The target is ThiS from Actinomycetota, a small sulfur carrier protein of thiamine biosynthesis. The site addressed by this antibody Fv spans a helix, the loop that follows it and neighbouring strands, offering hydrophobic side chains, exposed backbone and several charges.

Target sequence: MRLLVNDREVDFPAETPDTATGPTVTALLAGLGYPEQGIAVAVDAAVVPRSQWASAELRPGVRVDVVTAVQGG

Starting design: VH: QVQLVQSGAEVKKPGASVKVSCKGSGYTFTDYIIHWVRQAPGQRLEWIGEINLKYGIKRYNQKFKGRVTLTVDISASTAYMELSSLRSEDTAVYYCARSERKTQAMDIWGQGTLVTVSS VL: DVVMTQSPLSLPVTPGEPASISCRSSQSLSGLFAFRSLNWYLQKPGQSPQLLIYGISNRFSGVPDRFSGSGSGTDFTLKISRVEAEDVGVYYCMQTPETPDTFGQGTKVEIK

Backbone model:
Amino acid sequence: MRLLVNDREVDFPAETPDTATGPTVTALLAGLGYPEQGIAVAVDAAVVPRSQWASAELRPGVRVDVVTAVQGG
Amino acid sequence: QVQLVQSGAEVKKPGASVKVSCKGSGYTFTDYIIHWVRQAPGQRLEWIGEINLKYGIKRYNQKFKGRVTLTVDISASTAYMELSSLRSEDTAVYYCARSERKTQAMDIWGQGTLVTVSS
Amino acid sequence: DVVMTQSPLSLPVTPGEPASISCRSSQSLSGLFAFRSLNWYLQKPGQSPQLLIYGISNRFSGVPDRFSGSGSGTDFTLKISRVEAEDVGVYYCMQTPETPDTFGQGTKVEIK
Repeated sequence: MRLLVNDREVDFPAETPDTATGPTVTALLAGLGYPEQGIAVAVDAAVVPRSQWASAELRPGVRVDVVTAVQGG
Repeated sequence: QVQLVQSGAEVKKPGASVKVSCKGSGYTFTDYIIHWVRQAPGQRLEWIGEINLKYGIKRYNQKFKGRVTLTVDISASTAYMELSSLRSEDTAVYYCARSERKTQAMDIWGQGTLVTVSS
Repeated sequence: DVVMTQSPLSLPVTPGEPASISCRSSQSLSGLFAFRSLNWYLQKPGQSPQLLIYGISNRFSGVPDRFSGSGSGTDFTLKISRVEAEDVGVYYCMQTPETPDTFGQGTKVEIK
């Protein structure tokens, strides 16, 4: 399936080789080599809390924004 | 020893396809990204795309989207790049290279595969 | 696409002397994508490229300490404190934060 990560096209298989579950935010971040700390994630402009990354499945055509998360702004 | 070994040189006619293989050995193949990079004679390096071997996630240079297919056979520790609708300007040495996901630093490169496209 | 511009494109050097190669990006490589950054590669004559520097300033394993990288934003530099005969070849910078990954034109270093 095709999606956008920070305005760039990414081809992310609907079935990941590593798991029996669908493509998650956790798998996307790991697969693209993002750090696990210091970032925030939004899917179609809605923030996805870190506690939900492993269960948040991505749909075809979604826009994922990965940004630096800074404490105290 | 850690290495990437590519398939041999290819001579193709315009409009044909080529599939280049890249076999990894001496390391855990699925822990890395495989990049494909080409170099036309006397030209700079040009990134074609990458495939994450654990998750199957792919990124492409838009220049090649629609003509390039990146695949992997995990059981054979081999990545493939197929380029279709070949043109004379596709004549180049094609490299595979691995990187860690975090750094995107290509620390091991294959020996290169010369693809010549001529009538 | 992020355009990477190297200067000089040709750099004849006397052995034992320093060399400096500039790499400039068409947009800043800091901020969101600082966790991935700028890498330097050397392609010796007749060989595949080899990694020298990753993440702006980190020397890859086995790379001599005469090589150093620095920079931020749009301006990056590779320095060789004392050029040796084995250092000849074409040096490329590469940015990774933006898809597609892009290389500079290359800087050909040769002994004069």

All structures and binding outcomes here are computed, not measured. Binder residues are marked VH or VL and numbered sequentially along each chain; unmarked residues belong to the target.

## Variant 1: VH R101P

What happens when proline replaces this CDR-H3 arginine in the starting design?

Prediction: Computed binding goes up sharply, and this variant becomes the running best. The arginine rested against target Gly31, whereas proline only skims the stretch from Ala30 to Gly33. VL Arg36 gains a hydrogen bond to the Gly33 backbone, while VL Phe35 loses contact with Tyr34. Proline may help by shaping CDR-H3 to fit the end of the helix.

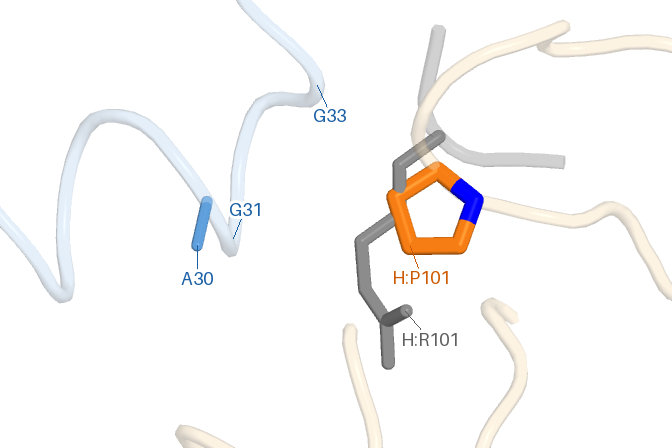
VH R101P beside target Ala30, Gly31 and Gly33, with the old side chain gray, the new one orange and target residues blue. Throughout, dashed lines are the polar contacts of just the one model drawn; a bond that most other predictions lack is treated as absent in the text.

## Variant 2: VH T30R

How does an arginine fare at this CDR-H1 position?

Prediction: The change is predicted to be neutral and is not kept. Threonine had no stable contact, while arginine reaches target Asp18 and forms a salt bridge. At the rim of an interface, the cost of desolvating and ordering a long side chain may cancel such a gain.

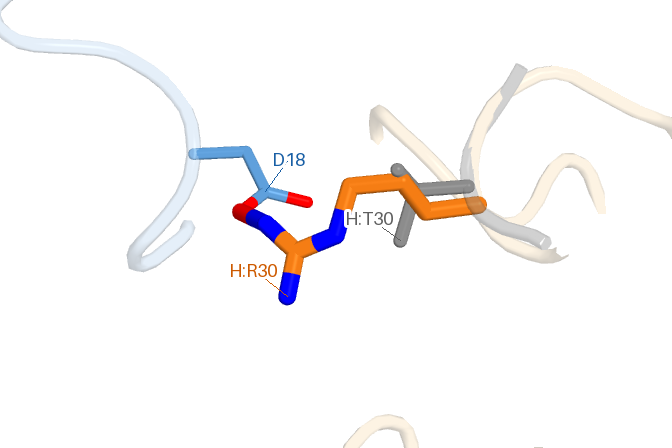
VH T30R with target Asp18.

## Variant 3: VH I57M

What follows from exchanging isoleucine for methionine in CDR-H2?

Prediction: Predicted affinity is much lower than for the running best. Isoleucine sits against target Phe12, Leu28 and Leu32; methionine keeps these partners and adds Gly31. The contacts alone do not explain the loss, though this hydrophobic patch may prefer a compact, branched side chain to a flexible one.

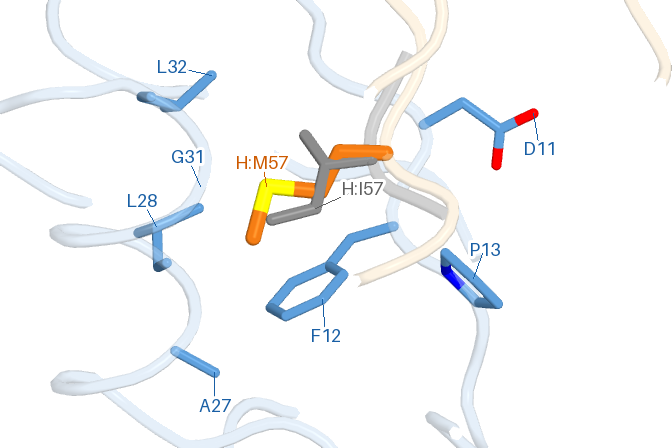
VH I57M among target residues including Phe12, Leu28, Gly31 and Leu32.

## Variant 4: VH P101G

How does glycine compare with the CDR-H3 proline?

Prediction: Glycine underperforms in silico. Of proline's light contacts with target Ala30 through Gly33, only the one with Gly33 remains. Removing the ring also frees the backbone, which may leave the loop less well organized for binding.

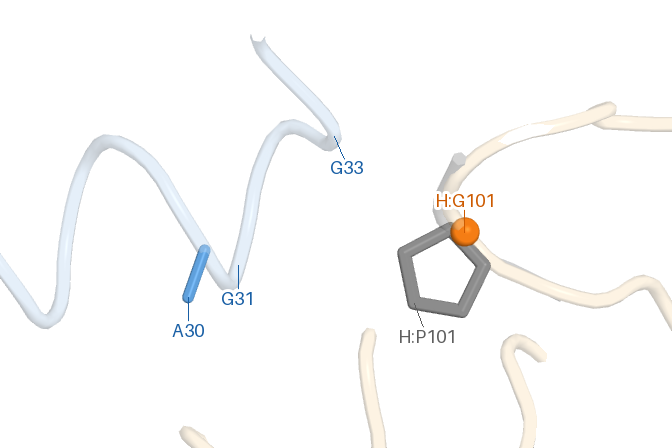
VH P101G near target Ala30, Gly31 and Gly33.

## Variant 5: VH K58N

What is the effect of asparagine in place of this CDR-H2 lysine?

Prediction: Computed binding goes down steeply. The main-chain hydrogen bond with target Asp11 survives, but lysine's close packing against that residue is gone, and a new hydrogen bond from VH Tyr60 to Glu9 does not compensate. A long, positive side chain probably suits this acidic strand better.

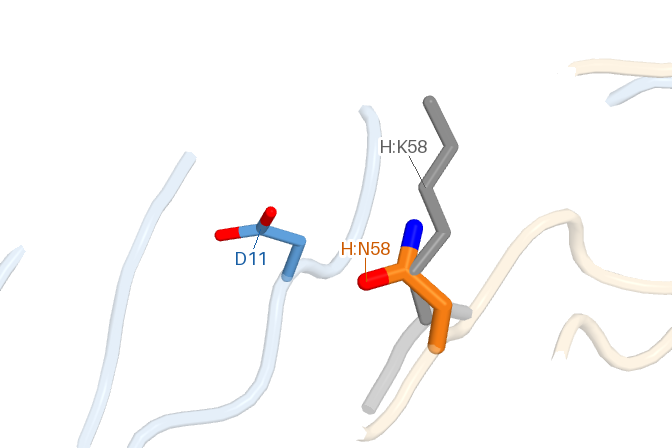
VH K58N with target Asp11.

## Variant 6: VH P101K

Where does a lysine in place of the CDR-H3 proline rank?

Prediction: It comes out far behind the running best in the prediction. Lysine grazes only target Ala30 and Gly33, and VL Arg36 loses the hydrogen bond to the Gly33 backbone that appeared with proline. Like arginine and glycine, lysine lacks the backbone constraint that seems useful here.

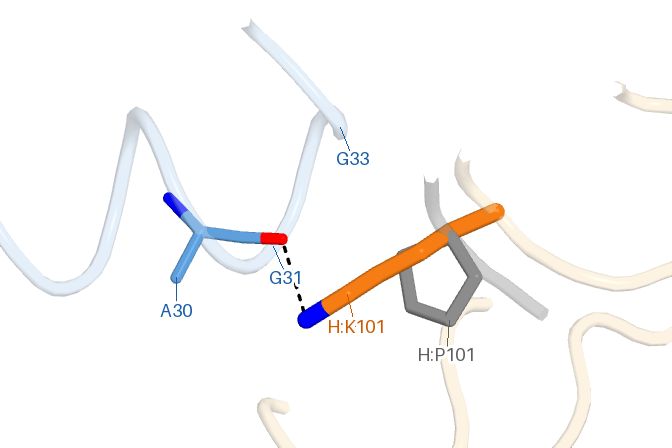
VH P101K beside target Ala30, Gly31 and Gly33.

## Variant 7: VH K58H

What does histidine do at VH position 58?

Prediction: It is predicted to be strongly deleterious. Histidine retains both the main-chain hydrogen bond and the packing with target Asp11, so no lost contact accounts for the result. Histidine is mostly uncharged at neutral pH, and together with the asparagine result this suggests that lysine's charge matters.

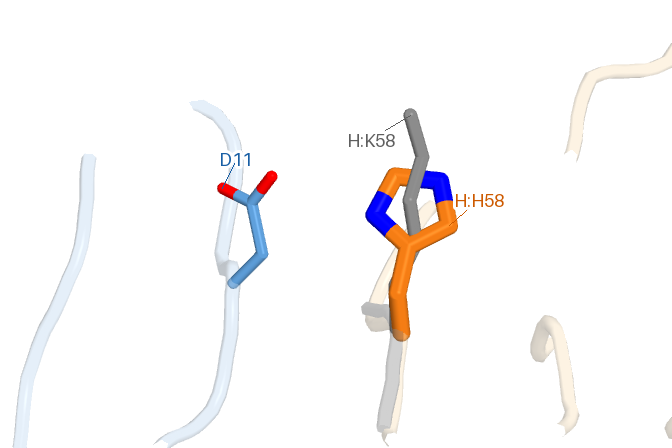
VH K58H next to target Asp11.

## Variant 8: VH I57A + VH P101R + VL T99W

How do these changes in CDR-H2, CDR-H3 and CDR-L3 fare together?

Prediction: Predicted affinity is far lower. The binder cannot be placed reliably on the target, so its new contacts are unknown. Previously, VH Ile57 met Phe12, Leu28 and Leu32, VH Pro101 brushed the helix end, and VL Thr99 lay against Arg8. Restoring arginine undoes the first variant's gain; alanine may underfill the hydrophobic patch and tryptophan may crowd the strand, but their shares cannot be separated.

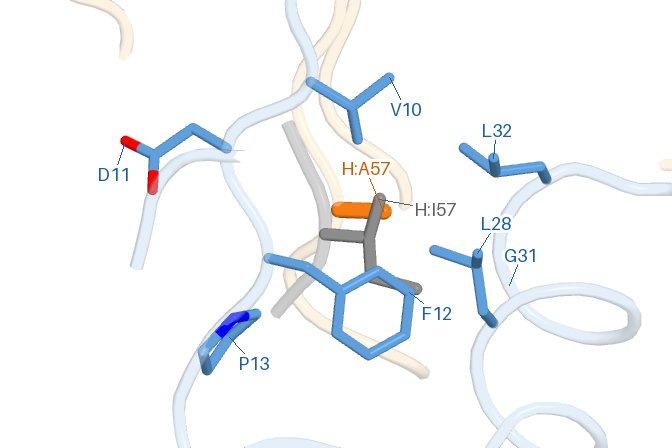
VH I57A with target residues including Phe12, Leu28 and Leu32.

## Variant 9: VH K54R + VH Y55V + VL R36S

What results from changing adjacent CDR-H2 residues along with a CDR-L1 arginine?

Prediction: The variant underperforms by a wide margin in silico. VH Arg54 forms a salt bridge with target Asp18, which lysine only grazed. However, VH Val55 keeps just Gly31 from the tyrosine's footprint on Ala27, Ala30 and Gly31, and VL Ser36 loses the arginine's hydrogen bonds to the Leu32 and Gly33 backbone.

Elsewhere, VL Leu32 parts from target Tyr34 and Val66, while VH Gln104 bonds to the target Leu32 backbone and VL Phe33 meets Asn6. A looser hold around the helix is a plausible cause, though no change is isolated.

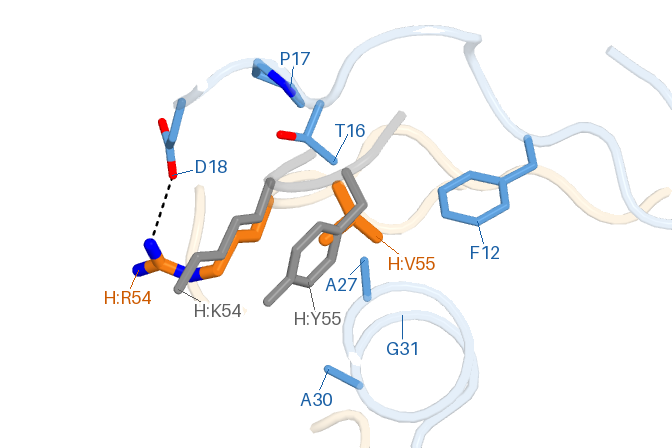
VH Y55V and VH K54R with target residues including Asp18, Ala27, Ala30 and Gly31.

## Variant 10: VH N52D

What happens when this CDR-H2 amide becomes a carboxylate?

Prediction: Computed binding goes down greatly, and the binder adopts a different pose. Asparagine lay against target Gly31 and hydrogen-bonded to its backbone; aspartate ends up in marginal contact with Asn6. Although similar in size, aspartate cannot donate a side-chain hydrogen bond, and its charge is probably unwelcome near the carbonyls at the helix end.

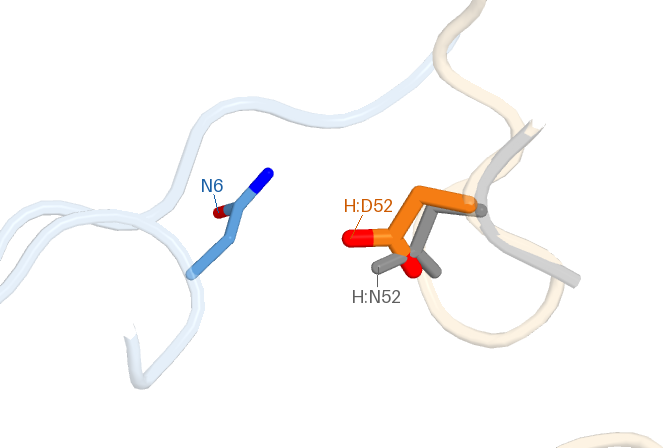
VH N52D near target Asn6, with the old binder laid onto the new pose.

## Variant 11: VH R59Y

How does tyrosine compare with arginine at this CDR-H2 position?

Prediction: Tyrosine comes out well behind in the prediction, a large loss. It keeps arginine's contact with target Leu32 and adds Glu9 and Val10, and VH Lys65 no longer sits near the like-charged Arg2. These apparently helpful shifts leave the outcome unexplained, although losing a positive charge near the acidic strand might contribute.

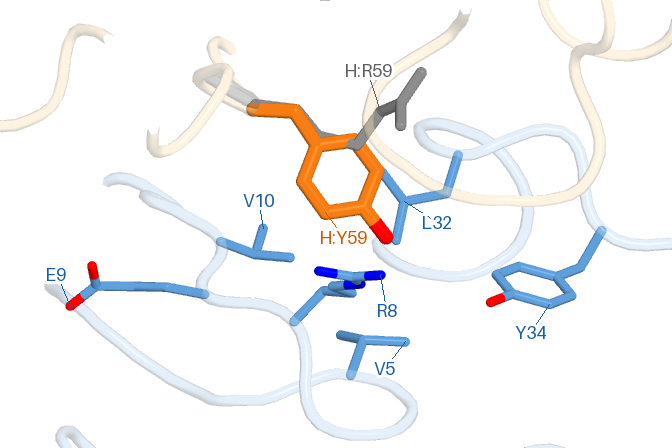
VH R59Y with target residues including Glu9, Val10 and Leu32.

## Variant 12: VL T99Q

What does a longer polar side chain do here in CDR-L3?

Prediction: Computed binding is essentially unchanged, so threonine stays. Glutamine preserves the packing against target Arg8, and adds a backbone hydrogen bond to Arg8 and a hydrogen bond to the Glu9 backbone. These may do little more than replace bonds to water.

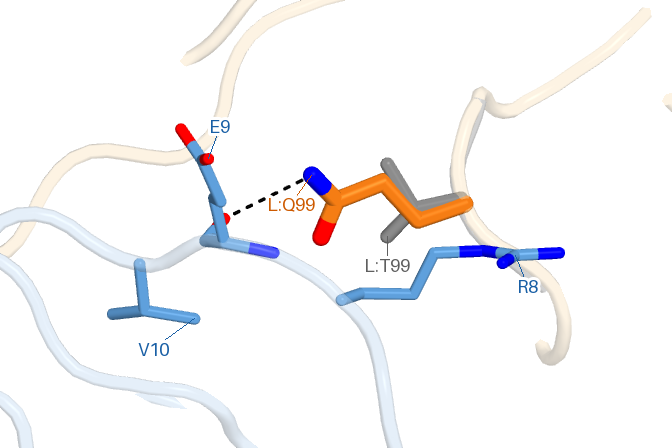
VL T99Q alongside target Arg8, Glu9 and Val10.

## Variant 13: VL F33L

What is the effect of leucine in place of this CDR-L1 phenylalanine?

Prediction: Predicted affinity is higher, and the change joins VH R101P in the running best. Phenylalanine contacted target Tyr34 and Pro35, while leucine contacts only Tyr34. The gain is not evident from the contacts; perhaps the smaller hydrophobic side chain fits more easily against this loop.

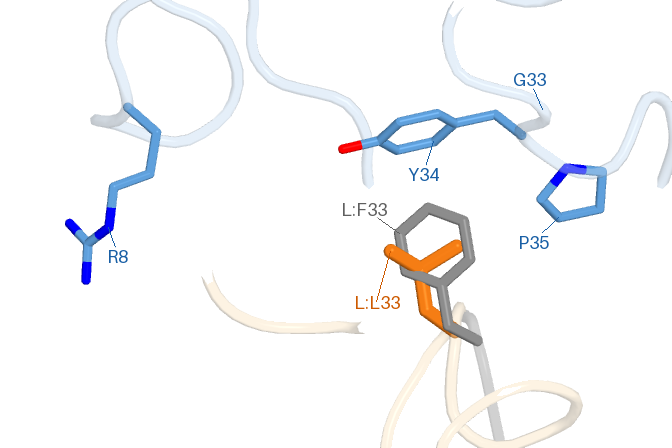
VL F33L with target Arg8, Gly33, Tyr34 and Pro35.

## Variant 14: VH L53P + VL P97L + VL D101Y

How does the design respond to a proline in CDR-H2 plus leucine and tyrosine in CDR-L3?

Prediction: It outperforms the running best in silico, and all three changes are carried forward. None of the new residues holds a stable target contact, and of the old ones only VH Leu53 brushed the target, at Pro17.

The differences lie elsewhere: VH Lys58 gains a salt bridge with Asp11, VH Arg59 meets Val10 and VH Lys102 meets Gly33. Meanwhile, packing is lost between VH Asn52 and Gly31 and between VL Thr99 and Arg8. The benefit is probably indirect, through loop shape, and cannot be assigned to one change.

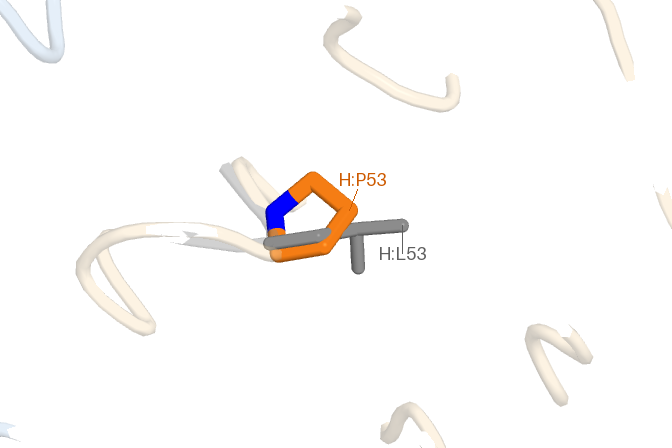
VH L53P, with no target residue close enough to be drawn.

## Variant 15: VH P101R

What does arginine at VH position 101 do in this updated background?

Prediction: Computed binding goes down. In place of proline's light contacts, arginine leans on target Gly31 and hydrogen-bonds to the Ala30 backbone, but the salt bridge from VH Lys58 to Asp11 disappears. Proline's influence on the loop again appears to be worth more than direct contact.

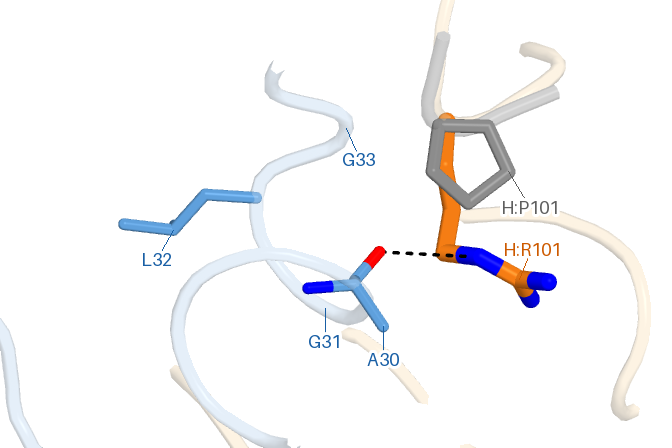
VH P101R beside target Ala30, Gly31, Leu32 and Gly33.

## Variant 16: VH N52D + VL F35G + VL T99V

How does the CDR-H2 aspartate fare alongside changes in CDR-L1 and CDR-L3?

Prediction: The combination is predicted to be highly deleterious, and the pose changes. VH Asp52 loses the hydrogen bond to target Gly31 and merely grazes Asn6. VL Gly35 gives up phenylalanine's contact with Pro35, and VL Val99 trades a backbone hydrogen bond with Arg8 for a faint touch on target Leu32. Aspartate alone had a similar effect earlier, so it may be sufficient here, though the VL changes could contribute.

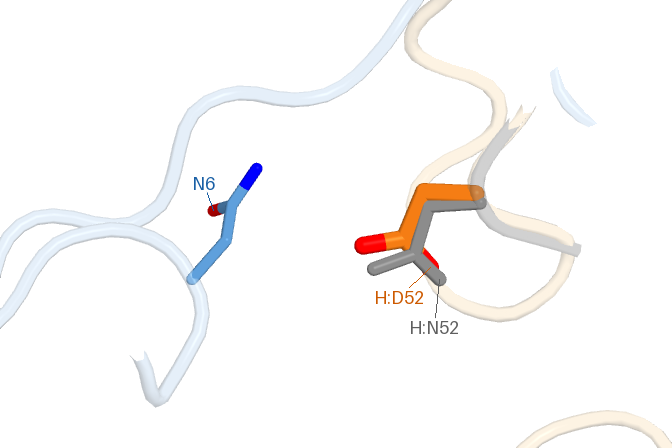
VH N52D and target Asn6, with the old binder superimposed on the new pose.

## Variant 17: VH P101R + VL L32G + VL T99L

What comes of combining the CDR-H3 arginine with glycine in CDR-L1 and leucine in CDR-L3?

Prediction: Predicted affinity is much lower. VL Leu32 nestled among target Tyr34, Pro35, Ile39, Val66 and Val67, whereas glycine only skims Thr68 and Gln71. VH Arg101 touches the helix end lightly, as proline did, and VL Leu99 keeps the backbone hydrogen bond to Arg8 while adding packing there. VH Asn52 regains its packing against Gly31, but VH Lys102 loses its salt bridge with Glu36. Vacating the hydrophobic patch probably adds to arginine's cost, although the glycine is not tested alone.

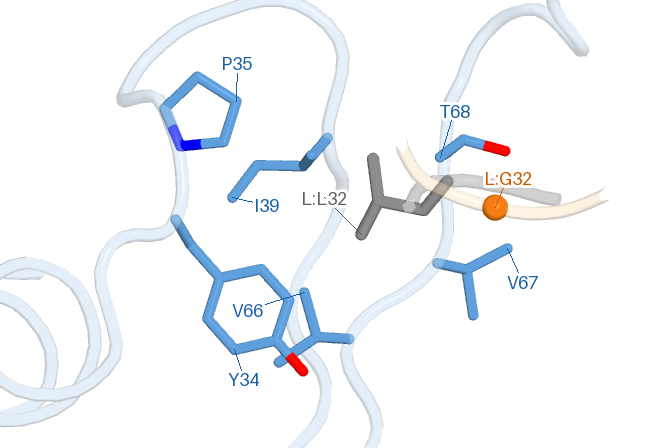
VL L32G with target Tyr34, Pro35, Ile39, Val66, Val67 and Thr68.

## The overall best design

Variant 14 ranks best and comes out far ahead of the start in the prediction, with a confidently modelled interface. It carries VH L53P + VH R101P + VL F33L + VL P97L + VL D101Y.

Final sequence: VH: QVQLVQSGAEVKKPGASVKVSCKGSGYTFTDYIIHWVRQAPGQRLEWIGEINPKYGIKRYNQKFKGRVTLTVDISASTAYMELSSLRSEDTAVYYCARSEPKTQAMDIWGQGTLVTVSS VL: DVVMTQSPLSLPVTPGEPASISCRSSQSLSGLLAFRSLNWYLQKPGQSPQLLIYGISNRFSGVPDRFSGSGSGTDFTLKISRVEAEDVGVYYCMQTLETPYTFGQGTKVEIK

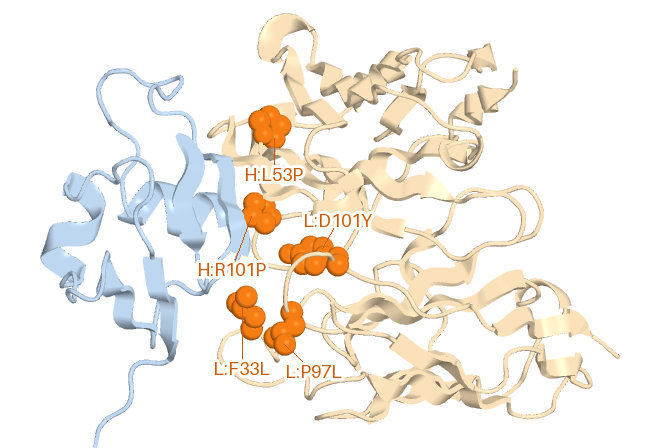
The whole final complex, with the target pale blue, the binder pale orange and side chains that differ from the start as orange spheres.

## What this target wants from a binder

Along the target helix, the predictions favor a branched hydrophobic side chain, VH Ile57, against Leu28, Leu32 and nearby Phe12, and a neutral hydrogen-bond donor, VH Asn52, at the Gly31 backbone. The aromatic VH Tyr55 covers the helix face and VL Arg36 bonds to the backbone at its end, though these two are only changed together. Proline is preferred at VH position 101.

On the strand, the favored design pairs opposite charges: VH Lys58 with Asp11, VH Lys65 with Glu9 and VL Glu98 with Arg8, with VH Arg59 lying against Val10. Around target Tyr34 and Pro35 it places hydrophobic VL Leu32, VL Leu33 and VL Phe35, while VH Lys102 pairs with Glu36.

The predictions argue against aspartate at VH 52, methionine at VH 57, asparagine or histidine at VH 58, tyrosine at VH 59, and glycine, lysine or arginine at VH 101. Shrinking the interface side chains of CDR-L1 to glycine or serine also looks unfavorable, on evidence from combined changes only. Extra polar contacts from VH 30 or VL 99 bring no computed gain, so fit and loop shape appear to matter more here than added contacts.